# Side-chain changes in a nanobody against a DUF4936 domain

The site on this DUF4936 domain-containing protein from Betaproteobacteria posed a mixed chemical problem. A helix lay beside a set of strands, presenting nonpolar side chains, charged groups and exposed backbone to the same binder, a nanobody. All structures and binding effects described here were inferred by computation, and none was observed experimentally.

Target sequence: MQTLFVYYKLPVTEHDKWRPQVEAFQNELRQKWSGLSTSLMQRPEATPEGIETWMEIYSHEKGVTQEIMDSIAALAIAHGLPPKRMAEFFIPLR

Starting nanobody: QVQLVESGGGLVQAEGSLRLSCLVSGDVVLIISMGWYRQAPGKQREFVARIMGFDRLEYADSVRGRFTISKDNSKKTLYLQMGSLQPEDTAVYYCRLRSSRDYWGQGTQVTVSS

Predicted starting complex, target first:
Amino acid sequence: MQTLFVYYKLPVTEHDKWRPQVEAFQNELRQKWSGLSTSLMQRPEATPEGIETWMEIYSHEKGVTQEIMDSIAALAIAHGLPPKRMAEFFIPLR
Amino acid sequence: QVQLVESGGGLVQAEGSLRLSCLVSGDVVLIISMGWYRQAPGKQREFVARIMGFDRLEYADSVRGRFTISKDNSKKTLYLQMGSLQPEDTAVYYCRLRSSRDYWGQGTQVTVSS
Repeated sequence: MQTLFVYYKLPVTEHDKWRPQVEAFQNELRQKWSGLSTSLMQRPEATPEGIETWMEIYSHEKGVTQEIMDSIAALAIAHGLPPKRMAEFFIPLR
Repeated sequence: QVQLVESGGGLVQAEGSLRLSCLVSGDVVLIISMGWYRQAPGKQREFVARIMGFDRLEYADSVRGRFTISKDNSKKTLYLQMGSLQPEDTAVYYCRLRSSRDYWGQGTQVTVSS
């Protein structure tokens, strides 16, 4: 029952460029994977240097499986998404 | 095709220092962790250090305070700065990239003489 958190940093000047691309990527994933939930969030404020931090969240009732992970990686390349995407799995509190 | 190439190994005297490099080539757009493992003769491969999400660094107890892991995203390179080296640090050091798949380099030999 793993939830995947993906985060990366972007200049504020690129916000409008990347937002529709990431939203389209997430929409394609939801169409491909029945029951996949996605979110796109950011830290409330950019750094003084003008750097935003975005967070993509992926969840599924049966967890983000290897097949879903493979799909996320492949589609991110195909959509030309921002590089250097860090990822981490979390599980429900036990 | 993702490839990892380690360099910087060699022979060094005890208490010496080395810096290992791992050059990452190919398209990698999802990174769970990047790190270093090592394998001494007759032993199983063991964790040394890694960089995880939210810029967290983790170290094996045996190297904490002596080794420093870092990365340079512009050069697509992961580093391991090894200080206060001891003969017990002698091993083949492997770079690992955890993405949707696991990637390993071929390894670089570090030999610490007494």

Residues are numbered sequentially along each chain, without an antibody numbering scheme. Each candidate was made from, and compared with, the best design so far, called the reference. All mutations were in the binder's CDR loops.

In the starting model, binder Ile31 in CDR1 formed backbone hydrogen bonds with target Arg85 and Ala87, while binder Val29 and Leu30 supplied nonpolar contacts. CDR2 lay against target Tyr7 and Glu88, and CDR3 met the helix at target Gln66, Met69 and Asp70.

## 1. Gly53Tyr and Ser100Leu

The modeled complex suggested that Gly53Tyr with Ser100Leu greatly loosened binding. Binder Gly53 had only grazed target Tyr7, Met86 and Glu88, and Ser100 had touched target Met69 while hydrogen-bonding to Gln66 through its backbone. The candidate could not be placed reliably. A ring may not have fitted where glycine sat, but neither mutation was tested alone.

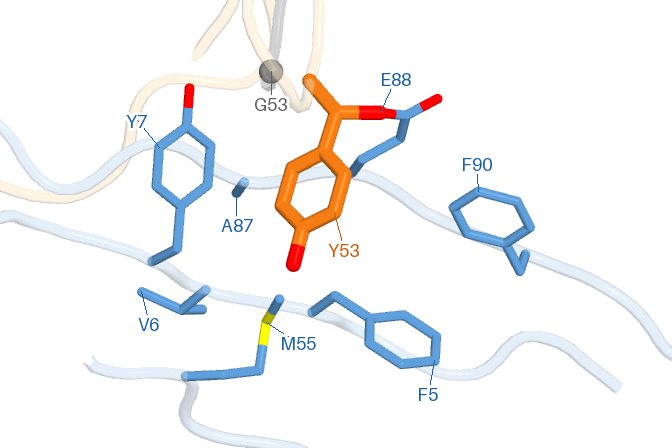
Gly53Tyr near target Tyr7, Met55 and Glu88, with the old side chain gray, the new one orange and target residues blue. The close-ups each come from a single predicted structure, whose polar contacts are dashed; the text follows the consensus of the predictions, so the two can differ.

## 2. Arg56Lys and Arg101Asp

The pair Arg56Lys and Arg101Asp was predicted to underperform the reference by a wide margin. The binder's arginines had formed salt bridges, Arg56 with target Glu88 and Arg101 with target Asp70, and no dependable binding geometry emerged without them. Lysine kept its charge, whereas aspartate would have faced another acid, making the reversal the likelier cause.

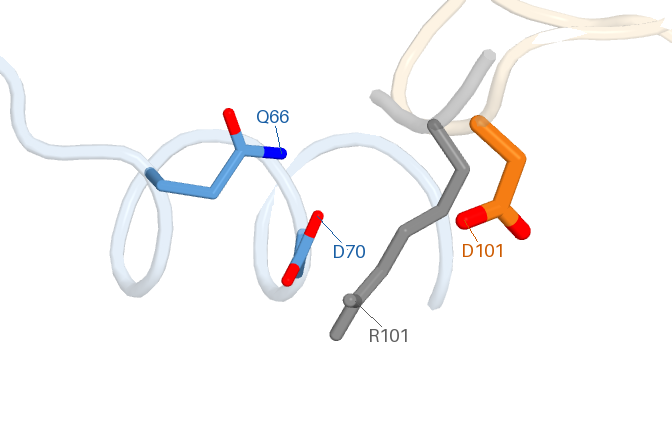
Arg101Asp with target Gln66 and Asp70.

## 3. Arg56Ser

Following Arg56Ser, the computed complex was about equally stable. The salt bridge to target Glu88 disappeared and serine found no lasting partner, while binder Ile32 gained contact with target Ala87. The bridge thus seemed dispensable, which strengthened the suspicion of Arg101Asp in the previous candidate.

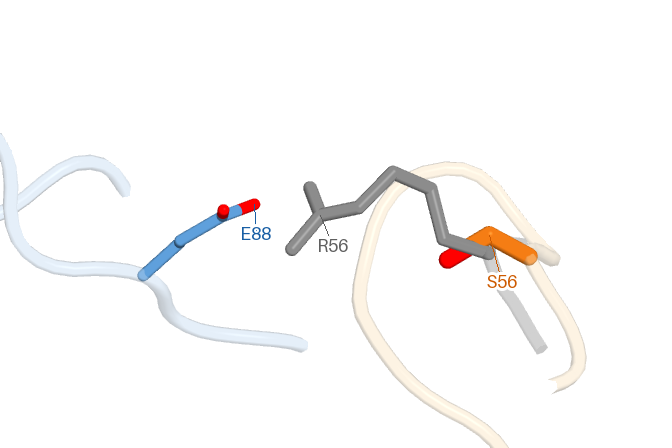
Arg56Ser with target Glu88.

## 4. Leu30Ile and Gly53Leu

Relative to the reference, Leu30Ile with Gly53Leu was predicted to bind far worse. Binder Leu30 had nestled against target Val6, Met69 and Ala87, but the candidate had no trustworthy placement. Branching nearer the backbone may have spoiled that fit. Alternatively, a bulky replacement for Gly53 may again have lacked room.

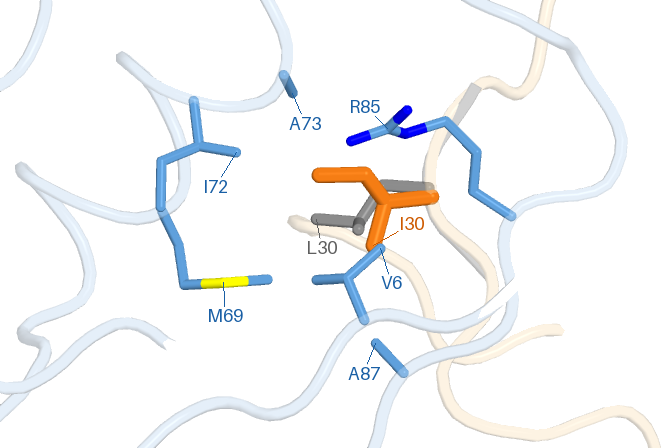
Leu30Ile among target Val6, Met69 and Ala87.

## 5. Val29Tyr and Ser100His

Predicted affinity with Val29Tyr and Ser100His showed no real departure from the reference. Binder Tyr29 kept target Ala76 and Ile77 and reached Leu81, Pro82 and Pro83, but gave up Ala73 and the backbone hydrogen bond to Arg85. Binder His100 retained serine's contacts and added target Asp70 and Ala73. Elsewhere, binder Val28 gained a backbone bond to target Lys84, and binder Phe54 lost one to target Tyr7.

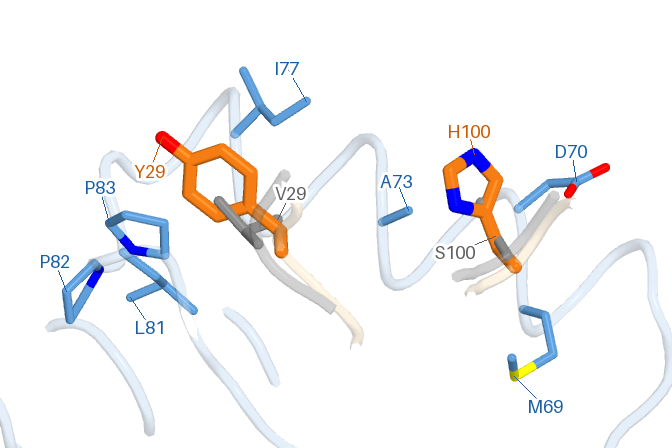
Val29Tyr and Ser100His with target Met69, Asp70, Ile77 and Pro82.

## 6. Val29Tyr

With Val29Tyr alone, the complex was expected to be about as stable as before. The ring made the same exchange of contacts, and the bond from binder Val28 to target Lys84 reappeared. Binder Asp27 also reached target Pro83, and Leu30 reached target Ile72. Gains apparently balanced losses, and the similar outcome implied that His100 had been roughly neutral.

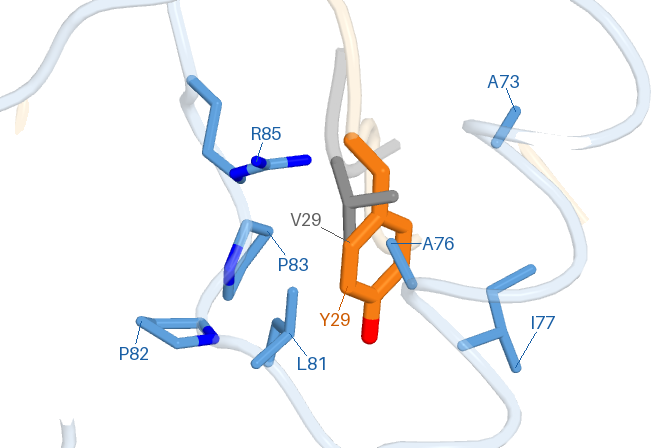
Val29Tyr with target Ala76, Ile77, Leu81, Pro82 and Pro83.

## 7. Ile31Tyr and Ile32Val

The model indicated that Ile31Tyr with Ile32Val sharply loosened binding. Binder Ile31 had rested on target Met86 while pairing with the backbone of Arg85 and Ala87, and Ile32 had only brushed the target. No credible complex was obtained. Tyrosine may have disturbed the backbone pairing, although a contribution from valine could not be excluded.

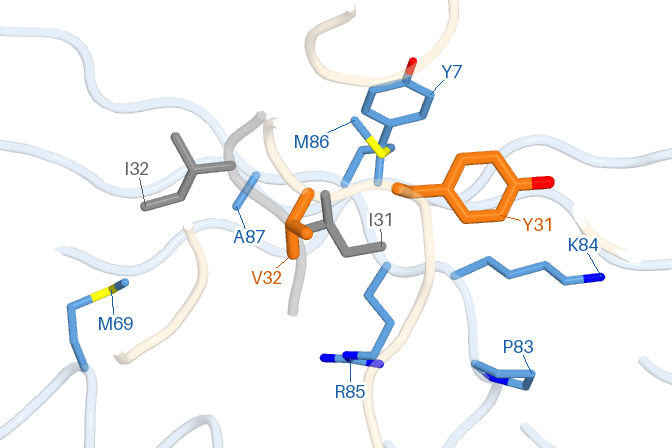
Ile31Tyr and Ile32Val, laid onto the earlier design's pose, near target Arg85, Met86 and Ala87.

## 8. Asp55Glu

The single mutation Asp55Glu roughly matched the reference in the predictions. Binder Asp55 had made a backbone hydrogen bond to target Tyr7. Glutamate lost it and only skimmed target Lys9, so the longer acid formed no salt bridge despite the nearby positive charge.

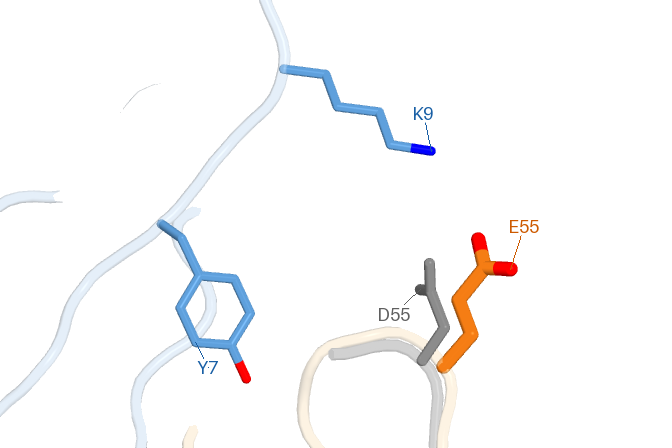
Asp55Glu with target Tyr7 and Lys9.

## 9. Asp55Gly

After Asp55Gly, modeled stability was essentially unchanged. Glycine also lost the bond to target Tyr7 and made no persistent contact. Since both lengthening and removing the side chain were tolerated, binder position 55 probably contributed little.

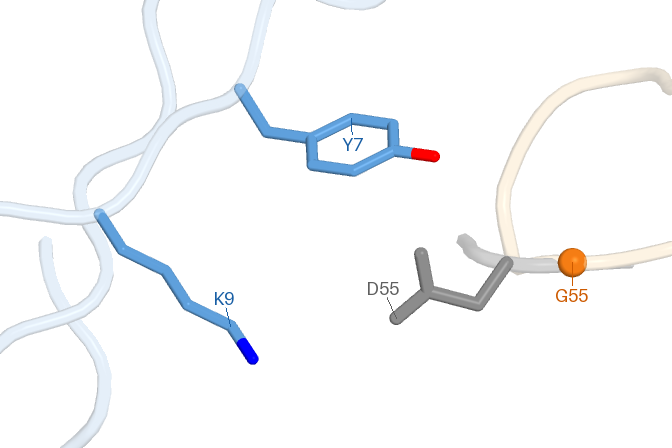
Asp55Gly with target Tyr7 and Lys9.

## 10. Phe54Trp

Compared with the reference, Phe54Trp was predicted to bind better. Binder Phe54 had touched target Tyr7, Met55 and Glu88, with a backbone hydrogen bond to Tyr7. Tryptophan lay against target Tyr7 and Thr53 without that bond. Binder Ile32 gained target Ala87, and Val29 lost its bond to target Arg85. The broader ring may have covered the strand surface better, though the contacts alone did not explain the gain. This candidate became the reference.

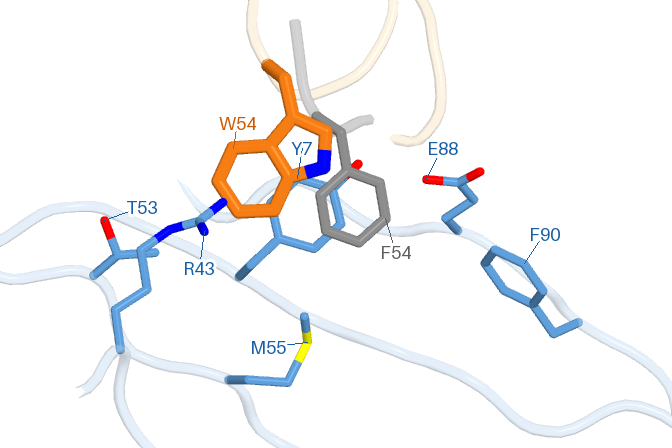
Phe54Trp with target Tyr7, Thr53, Met55 and Glu88.

## 11. Val28Ile and Val29Ala

Computed affinity with Val28Ile and Val29Ala improved over the reference. Binder position 28 made no sustained contact before or after. Binder Ala29 kept target Ala73 and Ile77, released Ala76 and restored the backbone hydrogen bond to Arg85, while binder Leu30 shifted from target Val6 to Arg85. The smaller side chain may have let CDR1 settle, but its effect was not isolated. Both mutations were carried forward.

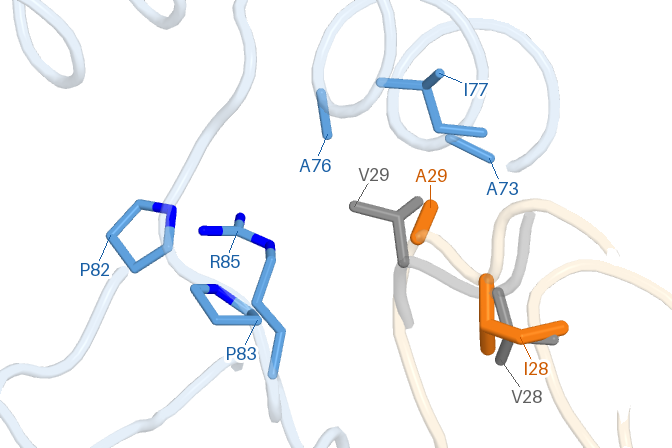
Val29Ala and Val28Ile near target Ala73, Ile77 and Arg85.

## 12. Leu30Asp and Ile32Phe

Once the binder acquired Leu30Asp and Ile32Phe, the complex was expected to be much less stable. Binder Asp30 touched target Val6 and formed a salt bridge with Arg85, but abandoned Met69 and Ala87. Binder Phe32 added target Leu4, Met69 and Glu88 to isoleucine's contacts with Ala87 and Phe89, while binder Ala29 lost its backbone bond to target Arg85. Placing a carboxylate in nonpolar surroundings plausibly cost more than the bridge returned, though the new ring may also have been at fault.

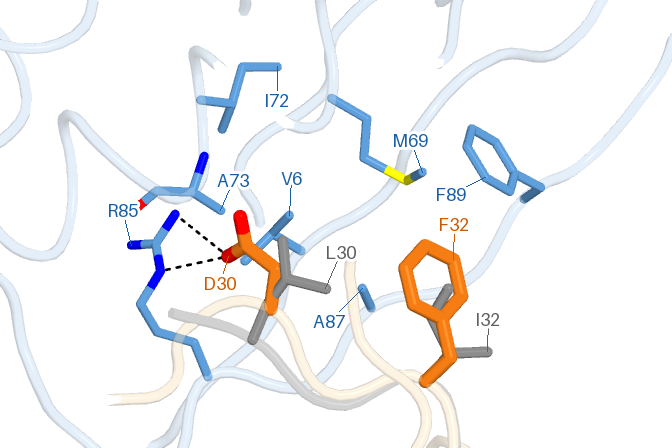
Leu30Asp and Ile32Phe among target Val6, Met69, Arg85, Ala87 and Phe89.

## 13. Leu30Phe and Met52Lys

The modeled complex suggested that Leu30Phe with Met52Lys tightened binding. Binder Phe30 kept target Met69, Arg85 and Ala87 and extended to Leu4 and Ala73, spanning helix and strands. Binder Met52 had scarcely met target Met86, and lysine made no stable contact. Binder Trp54 moved from target Thr53 onto Tyr8, Lys9 and Met86. Fuller nonpolar packing at position 30 was an attractive explanation, but Lys52 could have helped indirectly. Both mutations entered the reference.

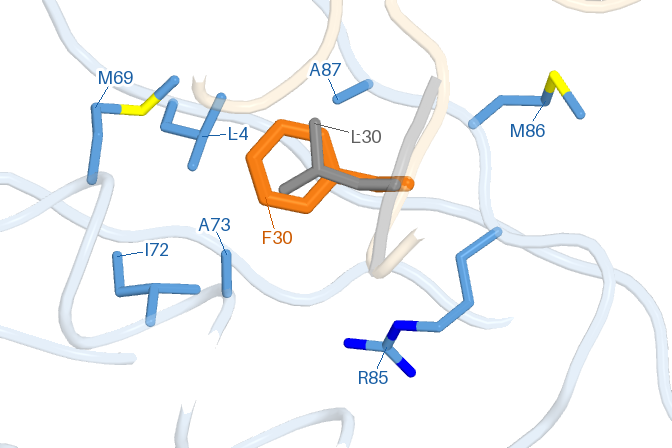
Leu30Phe among target Leu4, Met69, Ala73, Arg85 and Ala87.

## 14. Gly53Glu and Arg56Ser

The combination of Gly53Glu and Arg56Ser was predicted to underperform the reference. Binder Glu53 pressed against the like-charged target Glu88, just as serine removed the salt bridge to that residue. Binder Trp54 slipped from target Tyr8 and Lys9 toward Thr53, and Phe30 lost target Ala73. Because Arg56Ser alone had been neutral in an earlier design, repulsion and crowding at position 53 seemed the likelier causes.

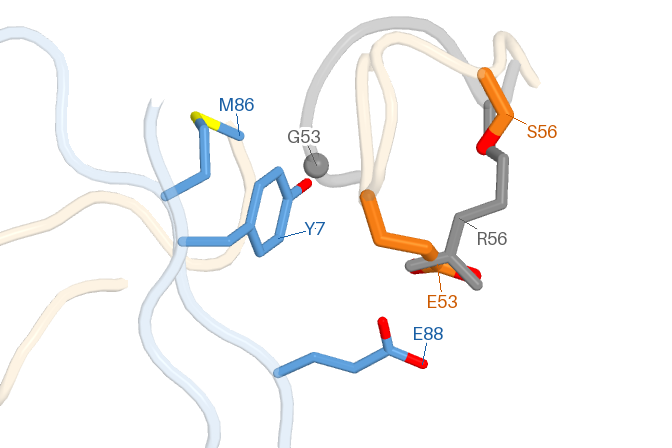
Gly53Glu and Arg56Ser with target Tyr7, Met86 and Glu88.

## 15. Ala29Leu and Ser100Glu

Following Ala29Leu and Ser100Glu, the computed complex was less stable. Both kept their backbone hydrogen bonds, with binder Leu29 adding target Ala76 and Glu100 adding target Ala73, but binder Phe30 lost Ala73. Glutamate may have been unwelcome near target Asp70, or the larger residues may have displaced Phe30. Bulk at position 29 was not a sufficient explanation, since tyrosine had been tolerated earlier.

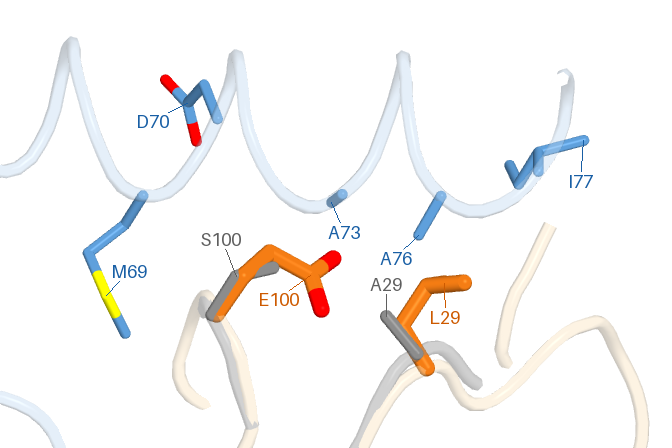
Ala29Leu and Ser100Glu with target Met69, Asp70, Ala73, Ala76 and Ile77.

## 16. Ser100Asn and Arg101Pro

Relative to the reference, Ser100Asn with Arg101Pro was predicted to bind much worse. Binder Asn100 stayed against target Met69 and hydrogen-bonded to Gln66 and Asp70. Proline, however, forfeited arginine's contact with target Gln66 and its salt bridge to Asp70, and binder Asp27 left target Ile77. A neutral hydrogen bond apparently could not replace the ion pair, and proline may also have constrained CDR3.

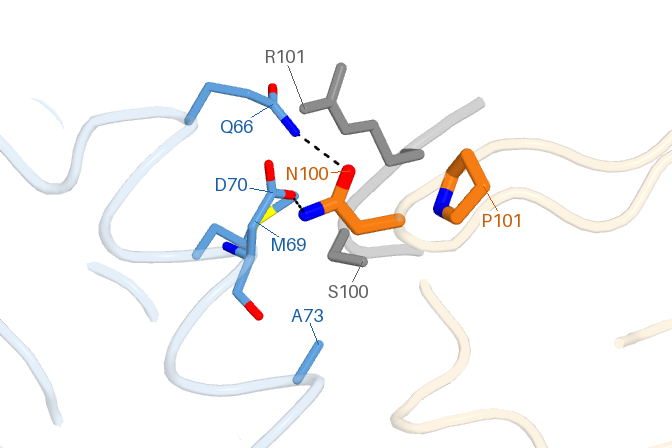
Ser100Asn and Arg101Pro with target Gln66, Met69 and Asp70.

## 17. Trp54Phe and Arg56Ser

Predicted affinity with Trp54Phe and Arg56Ser declined from the reference. Binder Phe54 held only target Tyr7, giving up Tyr8, Lys9 and Met86, and serine again removed the bridge to target Glu88. The earlier single mutations pointed to the smaller ring as the main cause, although the bridge might have mattered more in this design.

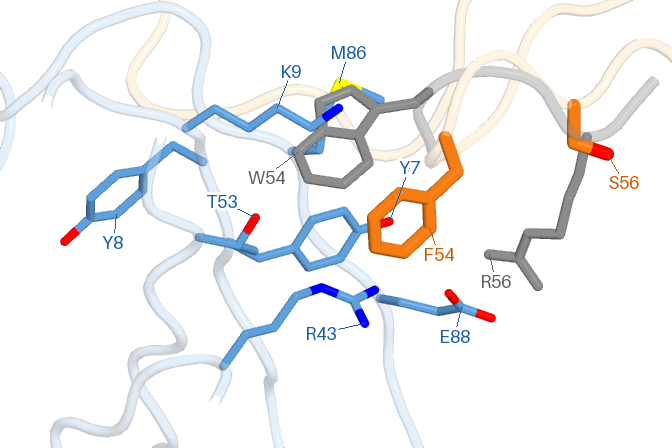
Trp54Phe and Arg56Ser with target Tyr7, Tyr8, Lys9, Met86 and Glu88.

## 18. Asp27Asn and Phe30Trp

With Asp27Asn and Phe30Trp, the complex was expected to remain about as stable as before. Binder Asn27 touched target Ile77 as aspartate had. Binder Trp30 kept all of phenylalanine's partners and added target Ile72 and Met86, while binder Ser100 lost target Met69. The pocket appeared to accept the larger ring without net benefit.

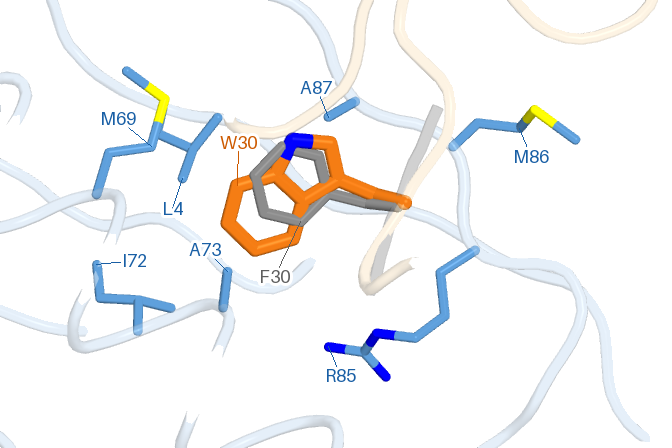
Phe30Trp among target Leu4, Met69, Ile72, Ala73, Met86 and Ala87.

## The final design

Candidate 13 was the best overall, carrying Val28Ile, Val29Ala, Leu30Phe, Met52Lys and Phe54Trp. It was predicted to bind far better than the starting nanobody, with a confidently modeled interface.

Final sequence: QVQLVESGGGLVQAEGSLRLSCLVSGDIAFIISMGWYRQAPGKQREFVARIKGWDRLEYADSVRGRFTISKDNSKKTLYLQMGSLQPEDTAVYYCRLRSSRDYWGQGTQVTVSS

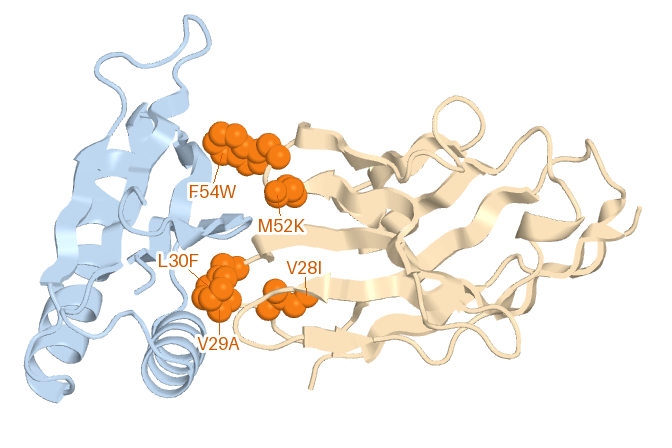
The whole final complex, with the target pale blue, the binder pale orange and side chains that differ from the start as orange spheres.

## What the target wanted from a binder

The predictions favored large nonpolar rings at two binder positions. Phenylalanine at 30 filled the space among target Leu4, Met69, Ala73 and Ala87, where tryptophan also fitted. Tryptophan at 54 covered target Tyr7, Tyr8, Lys9 and Met86, and was the only improvement isolated by a single mutation.

They also favored keeping binder Ile31 paired with the backbone of target Arg85 and Ala87, Ile32 against target Ala87 and Phe89, and Arg101 opposite target Asp70. Small residues sufficed at binder positions 29 and 100, which hydrogen-bonded through their backbones. Binder position 55 was permissive, and Arg56 was dispensable when changed alone.

The predictions disfavored candidates that enlarged binder Gly53, put tyrosine at 31, replaced Arg101, or placed an acid in the nonpolar pocket or near target Asp70 or Glu88. Each of these warnings rested on paired mutations and so remained an inference.